Designing a nanobody against a DUF86 domain-containing protein

The target is a DUF86 domain-containing protein from Gammaproteobacteria: MSDNAYITSLRVSLSRYQAELGELRQLISLRPLSNLEYRAAERTLQVSIEACIGIAKHWAKALAGHSPQDAYQAFEILCQRGTQPADELGGWRKVIGLRNALVHDYLNIDPEIIRSVISQGYSDRLFVFAEQGLEWLSLKNS

The starting binder is a nanobody (VHH): QVQLVETGGGLVQPGGSLRLSCTASGFTSSSSQMTWYRQAPGKQRELVAVIIEKYDYINYTDSVRGRFTISRDNTKNMVYLQMNSLKPEDTAVYYCNVYNSGSWGQGTQVTVSS

Predicted structure:
Amino acid sequence: MSDNAYITSLRVSLSRYQAELGELRQLISLRPLSNLEYRAAERTLQVSIEACIGIAKHWAKALAGHSPQDAYQAFEILCQRGTQPADELGGWRKVIGLRNALVHDYLNIDPEIIRSVISQGYSDRLFVFAEQGLEWLSLKNS
Amino acid sequence: QVQLVETGGGLVQPGGSLRLSCTASGFTSSSSQMTWYRQAPGKQRELVAVIIEKYDYINYTDSVRGRFTISRDNTKNMVYLQMNSLKPEDTAVYYCNVYNSGSWGQGTQVTVSS
């Protein structure tokens, strides 16, 4: 069962991450990012994706009655149960791949990949998903 | 030093297809960040597609998503870009790159006539 403290804390963090990525997207449209700004972008993307993975795991567990084996299976369960569009599963595989690259090749990811992810609004899907999942989990707990 | 050779460019009508190939001479691994860039006249070079095989990561710039496919053949040290439904705005010199390899190839010209 999800803890209301978990949900509340995560809403606060995600609101901050969304604002930070939005600011970085605006800066990218005006000038190249500094190295410090790229590190901030990498970290904020990583923690935003990890929040989505955590939400997906709690949600999938609530639907299926057992913990998913890994992040990919969490999203797979959500798609199978109709809570996420089936054609979005490929997109979540890419999101998990980006997180794995950020974790394992820290400071060695091509800045143009990071720039592309942010400038194209790729992160918007993260916050749409997170809002849906936290809303569902909060209603389940009430 | 990695040497990169792009081939497969040419002149094609709108709606046509081309397959670009990139041969990477030298060291690469499954974690190599292999990308296609393009540069149209008077514009800056832009990322088109990226593959990092170790992490199952593939992504595209929005203007080519659904039309272009990047793939990699590790046994031949090759990267491909399949370009379908080509448009005049895809006209550019296309370059492949391996991040942190220290070099760029000469590129291959793609021209889509309207």

The site spans helical target residues between K94 and Y122 and a loop that includes D105, N108, I109 and D110. The binder's CDR2 lies against the helices, while CDR1 and CDR3 meet the loop. Numbering is sequential along each chain and follows no antibody scheme. Every structure and outcome here is a computed view of the interface, with no laboratory measurement behind it. Each round builds on, and is compared with, the best design so far.

Round 1. Do Y55F and Y57N improve complementarity with the target?

Prediction: No, binding worsens sharply. In CDR2, Y55 lies along target G97, N100, A101 and H104 and hydrogen bonds to D105, while Y57 covers target K94, G97, L98 and I113. The variant, which has no reliable placement, gives up a hydroxyl and a ring, and either loss could matter.

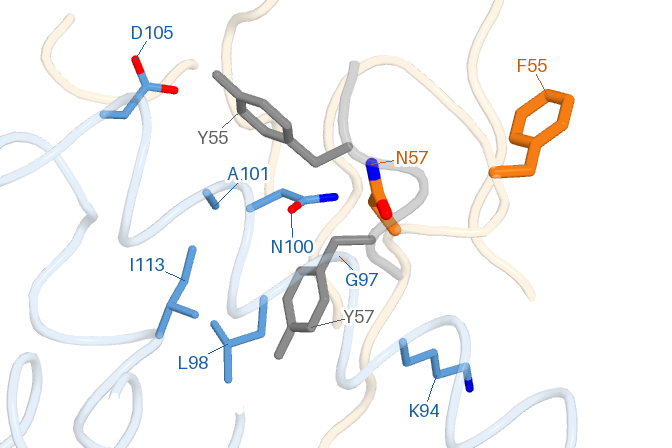
Y55F and Y57N overlaid on the earlier pose, with old side chains gray, new ones orange and target residues, including L98 and D105, blue. Dashes in these pictures mark polar contacts in a single prediction; a bond that most other predictions lack is treated as absent in the text.

Round 2. Does the variant with Y55F and Y99N lose affinity?

Prediction: Yes, a great deal. Y99 in CDR3 rests against target I109, D110 and P111. The smaller asparagine probably covers that stretch poorly, and phenylalanine at 55 cannot hydrogen bond to target D105.

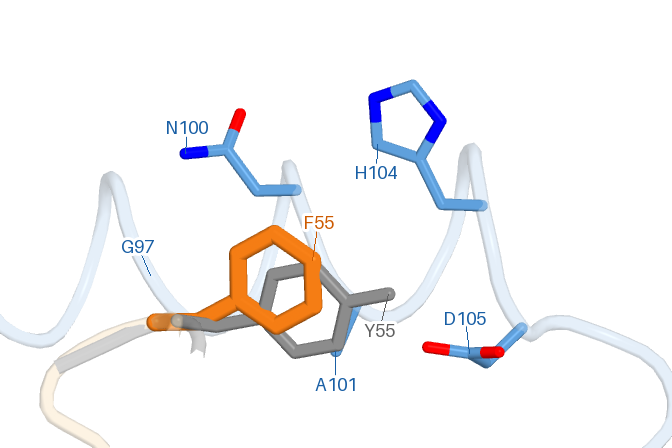
Y55F beside target G97, A101, H104 and D105.

Round 3. Are S31R and Y99I harmful or helpful to the complex?

Prediction: Very harmful. S31 in CDR1 only grazes target D105. Arginine might pair with that acid, but no convincing complex emerges. Isoleucine, though hydrophobic, may be a poor substitute for the flat ring at 99.

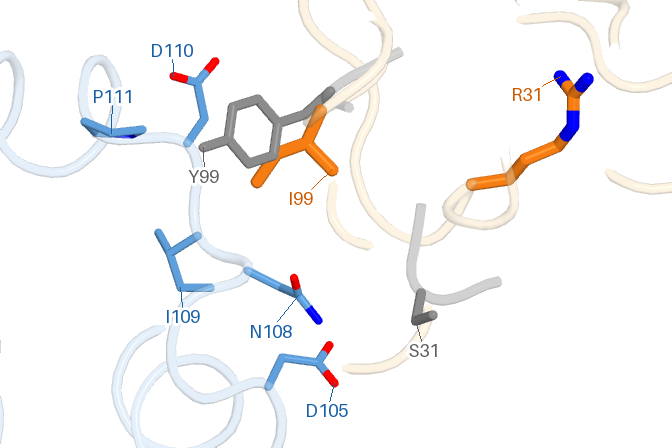
S31R and Y99I near target D105, I109 and D110.

Round 4. Gain, loss or no change from K54L, Y55F and N100R?

Prediction: A large loss. Binder K54 has no stable partner beforehand, while binder N100 hydrogen bonds to target N108. The missing hydroxyl at 55 is again a suspect, though its effect cannot be separated from the others.

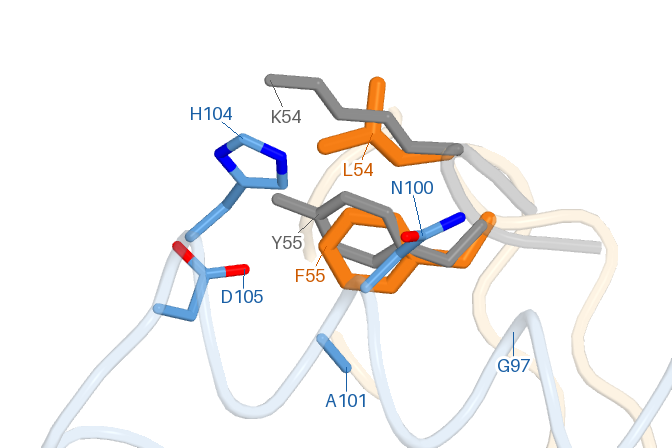
K54L and Y55F overlaid on the earlier pose, near target H104 and D105.

Round 5. Say the binder carries Y55R, Y99R and N100R. Gain, loss or no real change in binding?

Prediction: A large loss. Target D105 and D110 offer negative charge nearby, but flexible arginines probably cannot reproduce the packing of two tyrosine rings.

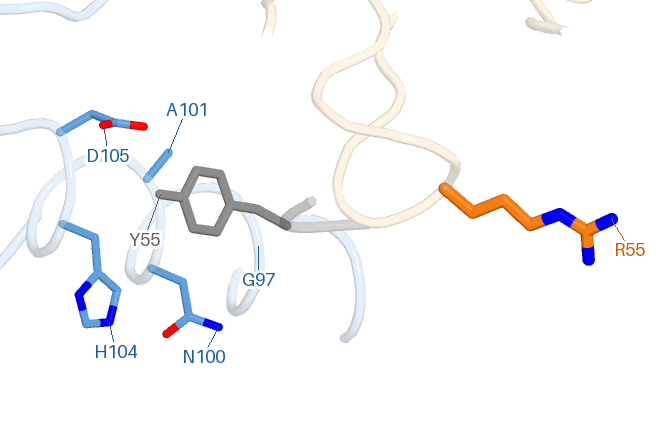
Y55R overlaid on the earlier pose, near target A101, H104 and D105.

Round 6. Do I52F and Y99E improve the fit at the interface?

Prediction: No, binding is much weaker. I52 in CDR2 sits at the edge of target I113, where phenylalanine adds bulk. Glutamate at 99 replaces a ring with a negative charge that target D110 may repel.

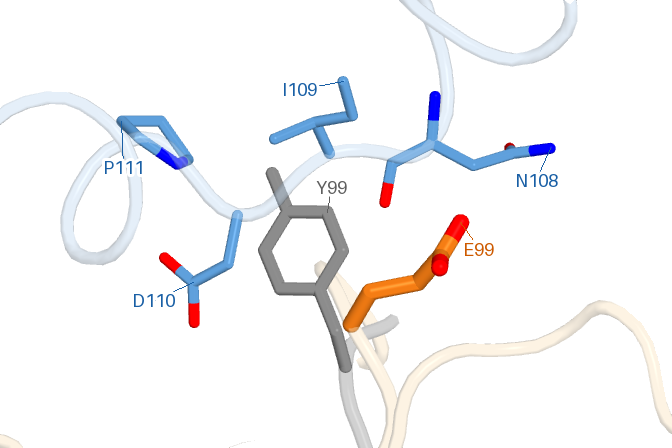
Y99E beside target N108, I109, D110 and P111.

Round 7. Does the variant with Y55K, D56N and N100D lose affinity?

Prediction: Yes, heavily. Binder D56 only brushes target R93, so likelier causes are the missing ring at 55 or a disturbed hydrogen bond from binder position 100 to target N108.

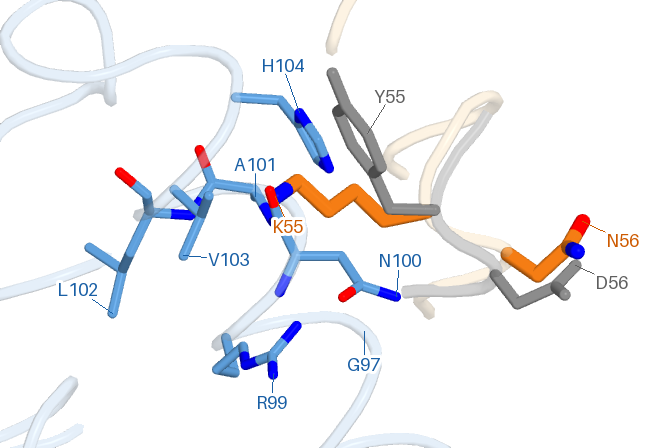
Y55K and D56N overlaid on the earlier pose, near target G97, A101 and H104.

Round 8. Are Y57W and N100R harmful or helpful?

Prediction: Helpful. W57 keeps the tyrosine's contacts with target K94, G97, L98 and I113, reaches V117 and hydrogen bonds to Y122. A larger ring with an NH donor plausibly suits this mostly nonpolar patch. R100 loses the hydrogen bond to target N108 and scarcely meets it.

Elsewhere, binder Q33 gains contact with target I113, and hydrogen bonds to target Q120 now come from binder N59 and the Y60 backbone instead of the D62 backbone. Neither substitution is tested alone, and both are carried forward.

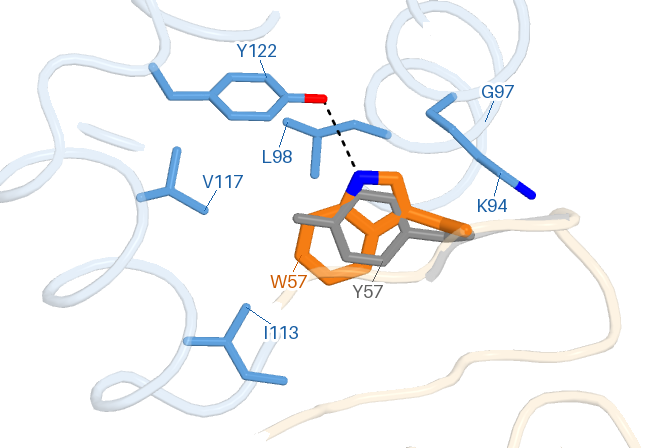
Y57W among target K94, L98, I113, V117 and Y122.

Round 9. Gain, loss or no change from T35N, Y55L and Y99I?

Prediction: A large loss. T35 in CDR1 hardly reaches target I113. The other substitutions swap rings for branched aliphatic groups, which suggests that hydrophobicity alone does not satisfy the target surfaces around A101 and I109.

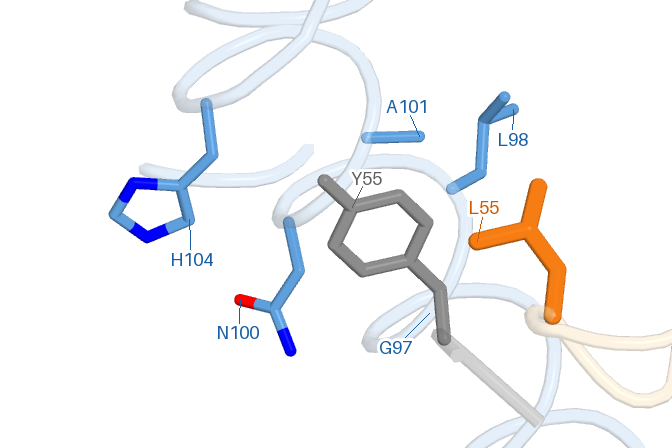
Y55L beside target G97, A101 and H104.

Round 10. Say the binder carries K54T and Y99K. What happens to binding?

Prediction: A large loss. K54 has no lasting contact to give up, so suspicion falls on position 99. Lysine could complement target D110 in charge, but lacks a broad face to lay against I109 and P111.

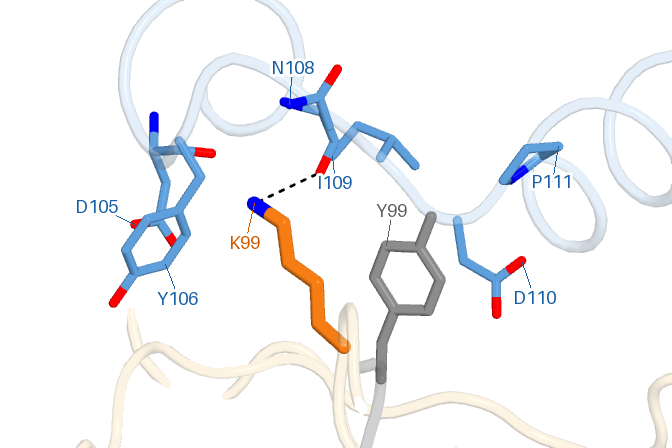
Y99K near target I109, D110 and P111.

Round 11. Do S31L, T35F and I58Y improve complementarity?

Prediction: Yes, binding improves. F35 sits against target D110 and I113, apparently filling space that threonine leaves open. Y58 turns a glancing contact with target K94 into packing, while position 31 still has no steady partner.

Binder I52 also settles against target I113. In exchange, binder L47 leaves I113, W57 leaves target G97, and binder D56 loses a salt bridge to target R93. The gain belongs to the three substitutions together, and all are carried forward.

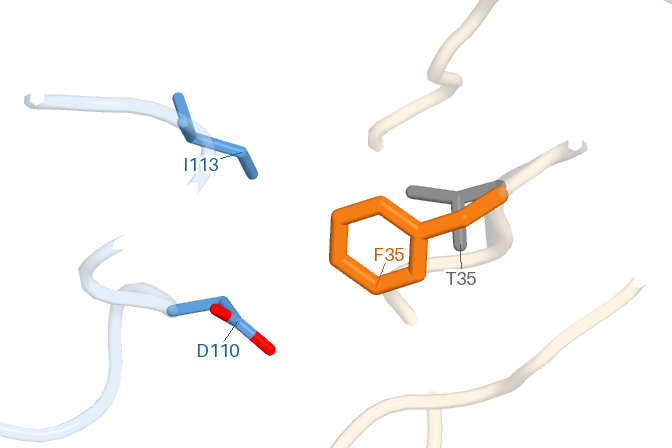
T35F beside target D110 and I113.

Round 12. Does the variant with Y55G, N59D and Y99W lose affinity?

Prediction: Yes, severely. Glycine removes the side chain that spans the target from G97 to D105. Aspartate may disturb the hydrogen bond to target Q120, and tryptophan may crowd target N108 and D110, where Y99 now rests.

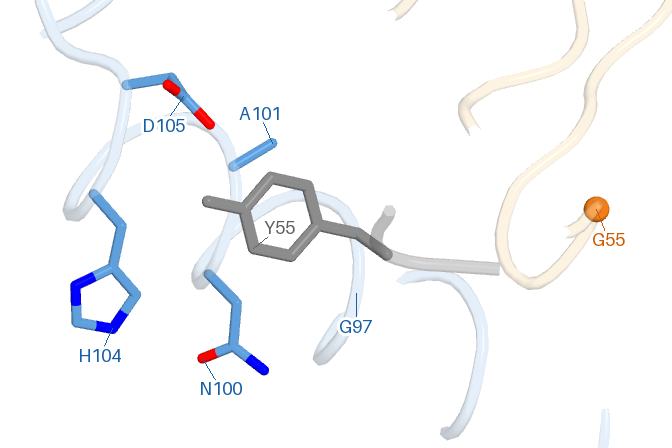
Y55G overlaid on the earlier pose, near target G97, H104 and D105.

Round 13. Are Y55K and W57Y harmful or helpful?

Prediction: Very harmful. Returning to tyrosine at 57 probably forfeits the reach to target V117 and Y122. Since the starting design accommodates that tyrosine, the lysine replacing the ring at 55 is the stronger suspect.

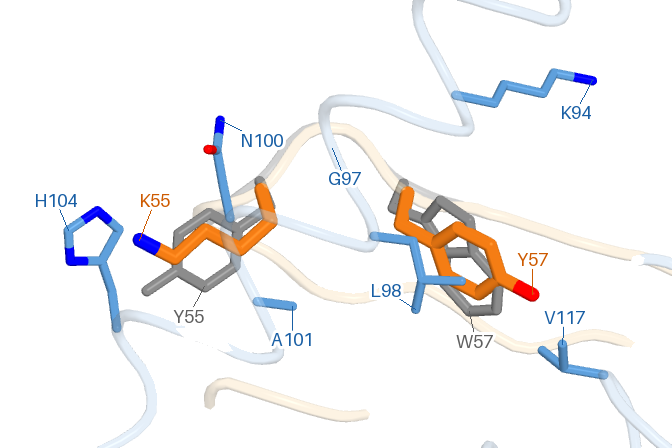
Y55K and W57Y near target L98, A101, H104 and V117.

Round 14. Gain, loss or no change from Y55K, Y58T and N59Q?

Prediction: A large loss. CDR2 gives up rings that meet target H104 and K94, and the amide that bonds to target Q120 moves out by a carbon. The modelled placement is too uncertain to show which matters most.

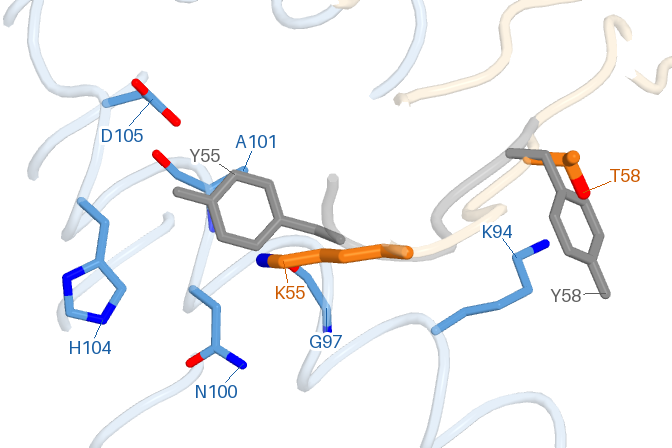
Y55K and Y58T overlaid on the earlier pose, near target K94, H104 and D105.

Round 15. Say the binder carries Y55N, W57Q and Y99F. Gain, loss or no real change?

Prediction: A large loss. Amides can form hydrogen bonds, but probably cannot cover target A101, L98 and V117 as the rings do. Position 99 keeps its ring and loses its hydroxyl, a change whose own effect is unknown.

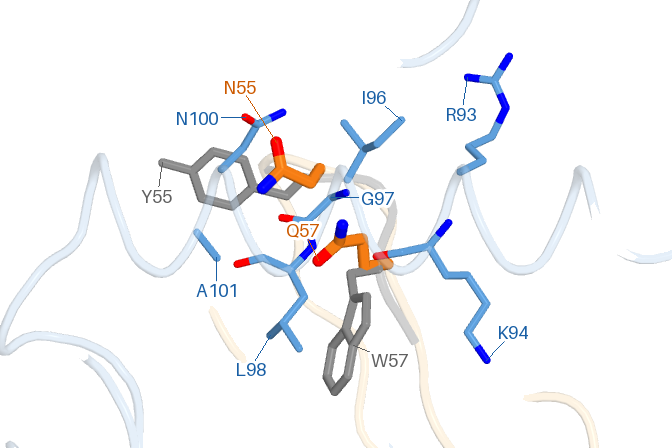
Y55N and W57Q overlaid on the earlier pose, near target K94, L98 and A101.

Round 16. Do Q33M, F35D and I52L improve the fit?

Prediction: No, binding worsens greatly. All three original residues touch target I113, and Q33 also hydrogen bonds to the backbone of target N108 and D110. Methionine lacks the amide for those bonds, and aspartate at 35 would put like charge beside D110.

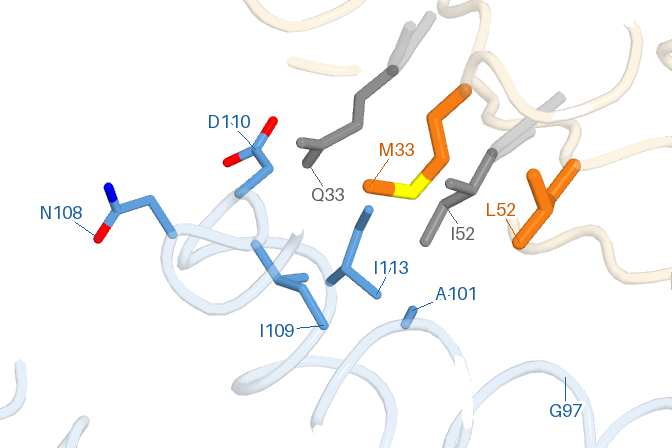
Q33M and I52L near target N108, D110 and I113.

Round 17. Does the variant with W57I and N59H lose affinity?

Prediction: Yes, by a wide margin. Isoleucine offers less surface to target L98, I113 and V117 and has no donor for Y122. Histidine may not preserve the bond from N59 to target Q120.

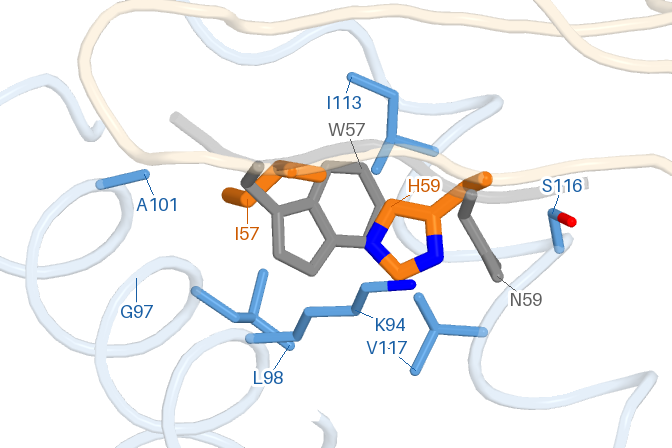
W57I and N59H near target L98, I113 and V117.

Round 18. Are V50W, Y55H and W57V harmful or helpful?

Prediction: Neither, they are roughly neutral. H55 retains most of the tyrosine's packing and its hydrogen bond to target D105. V57 touches only target K94 and G97, giving up L98, I113, V117 and Y122. However, where V50 meets just target I113, W50 also reaches V117 and hydrogen bonds to S116, which may compensate. Binder R65 loses its bond to target Q120. These substitutions are not carried forward.

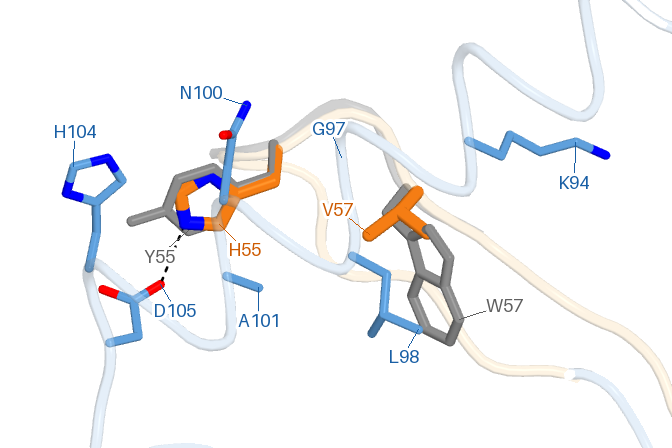
Y55H and W57V near target K94, G97, H104 and D105.

The best design overall comes from round 11. It carries S31L, T35F, Y57W, I58Y and N100R, and is predicted to bind far better than the start, with a confidently modelled interface: QVQLVETGGGLVQPGGSLRLSCTASGFTSSLSQMFWYRQAPGKQRELVAVIIEKYDWYNYTDSVRGRFTISRDNTKNMVYLQMNSLKPEDTAVYYCNVYRSGSWGQGTQVTVSS

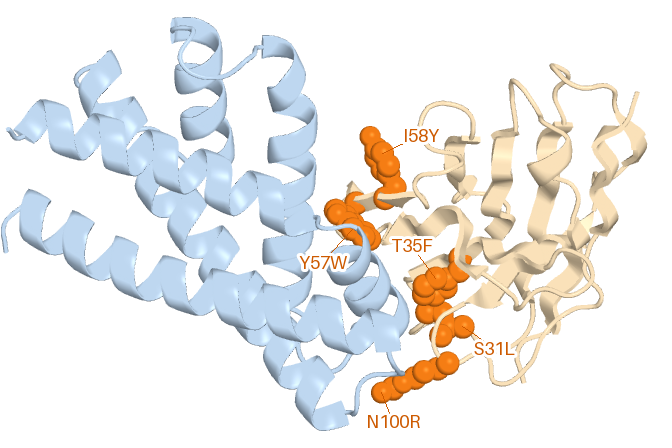
The final complex, with the target pale blue, the binder pale orange and side chains that differ from the start as orange spheres.

The predictions favor aromatic coverage of the target's helices, although every round combines substitutions, so individual roles are inferred. Binder F35, V50, I52 and W57 surround target I113, and Y58 rests on target K94. A tryptophan reaching target V117 appears valuable, from position 57 or possibly 50. Position 55 seems to need a ring that can also hydrogen bond to target D105, as tyrosine and histidine do.

They also favor keeping binder Q33 for the target's loop backbone, Y99 against that loop and N59 for target Q120. Binder R100 bonds to target N108 in the final model, but evidence for a preference there or at 31 is thin. The changes to avoid are replacing Y99, placing acids near target D110, and trading interface rings for small or charged side chains with nothing to restore the packing.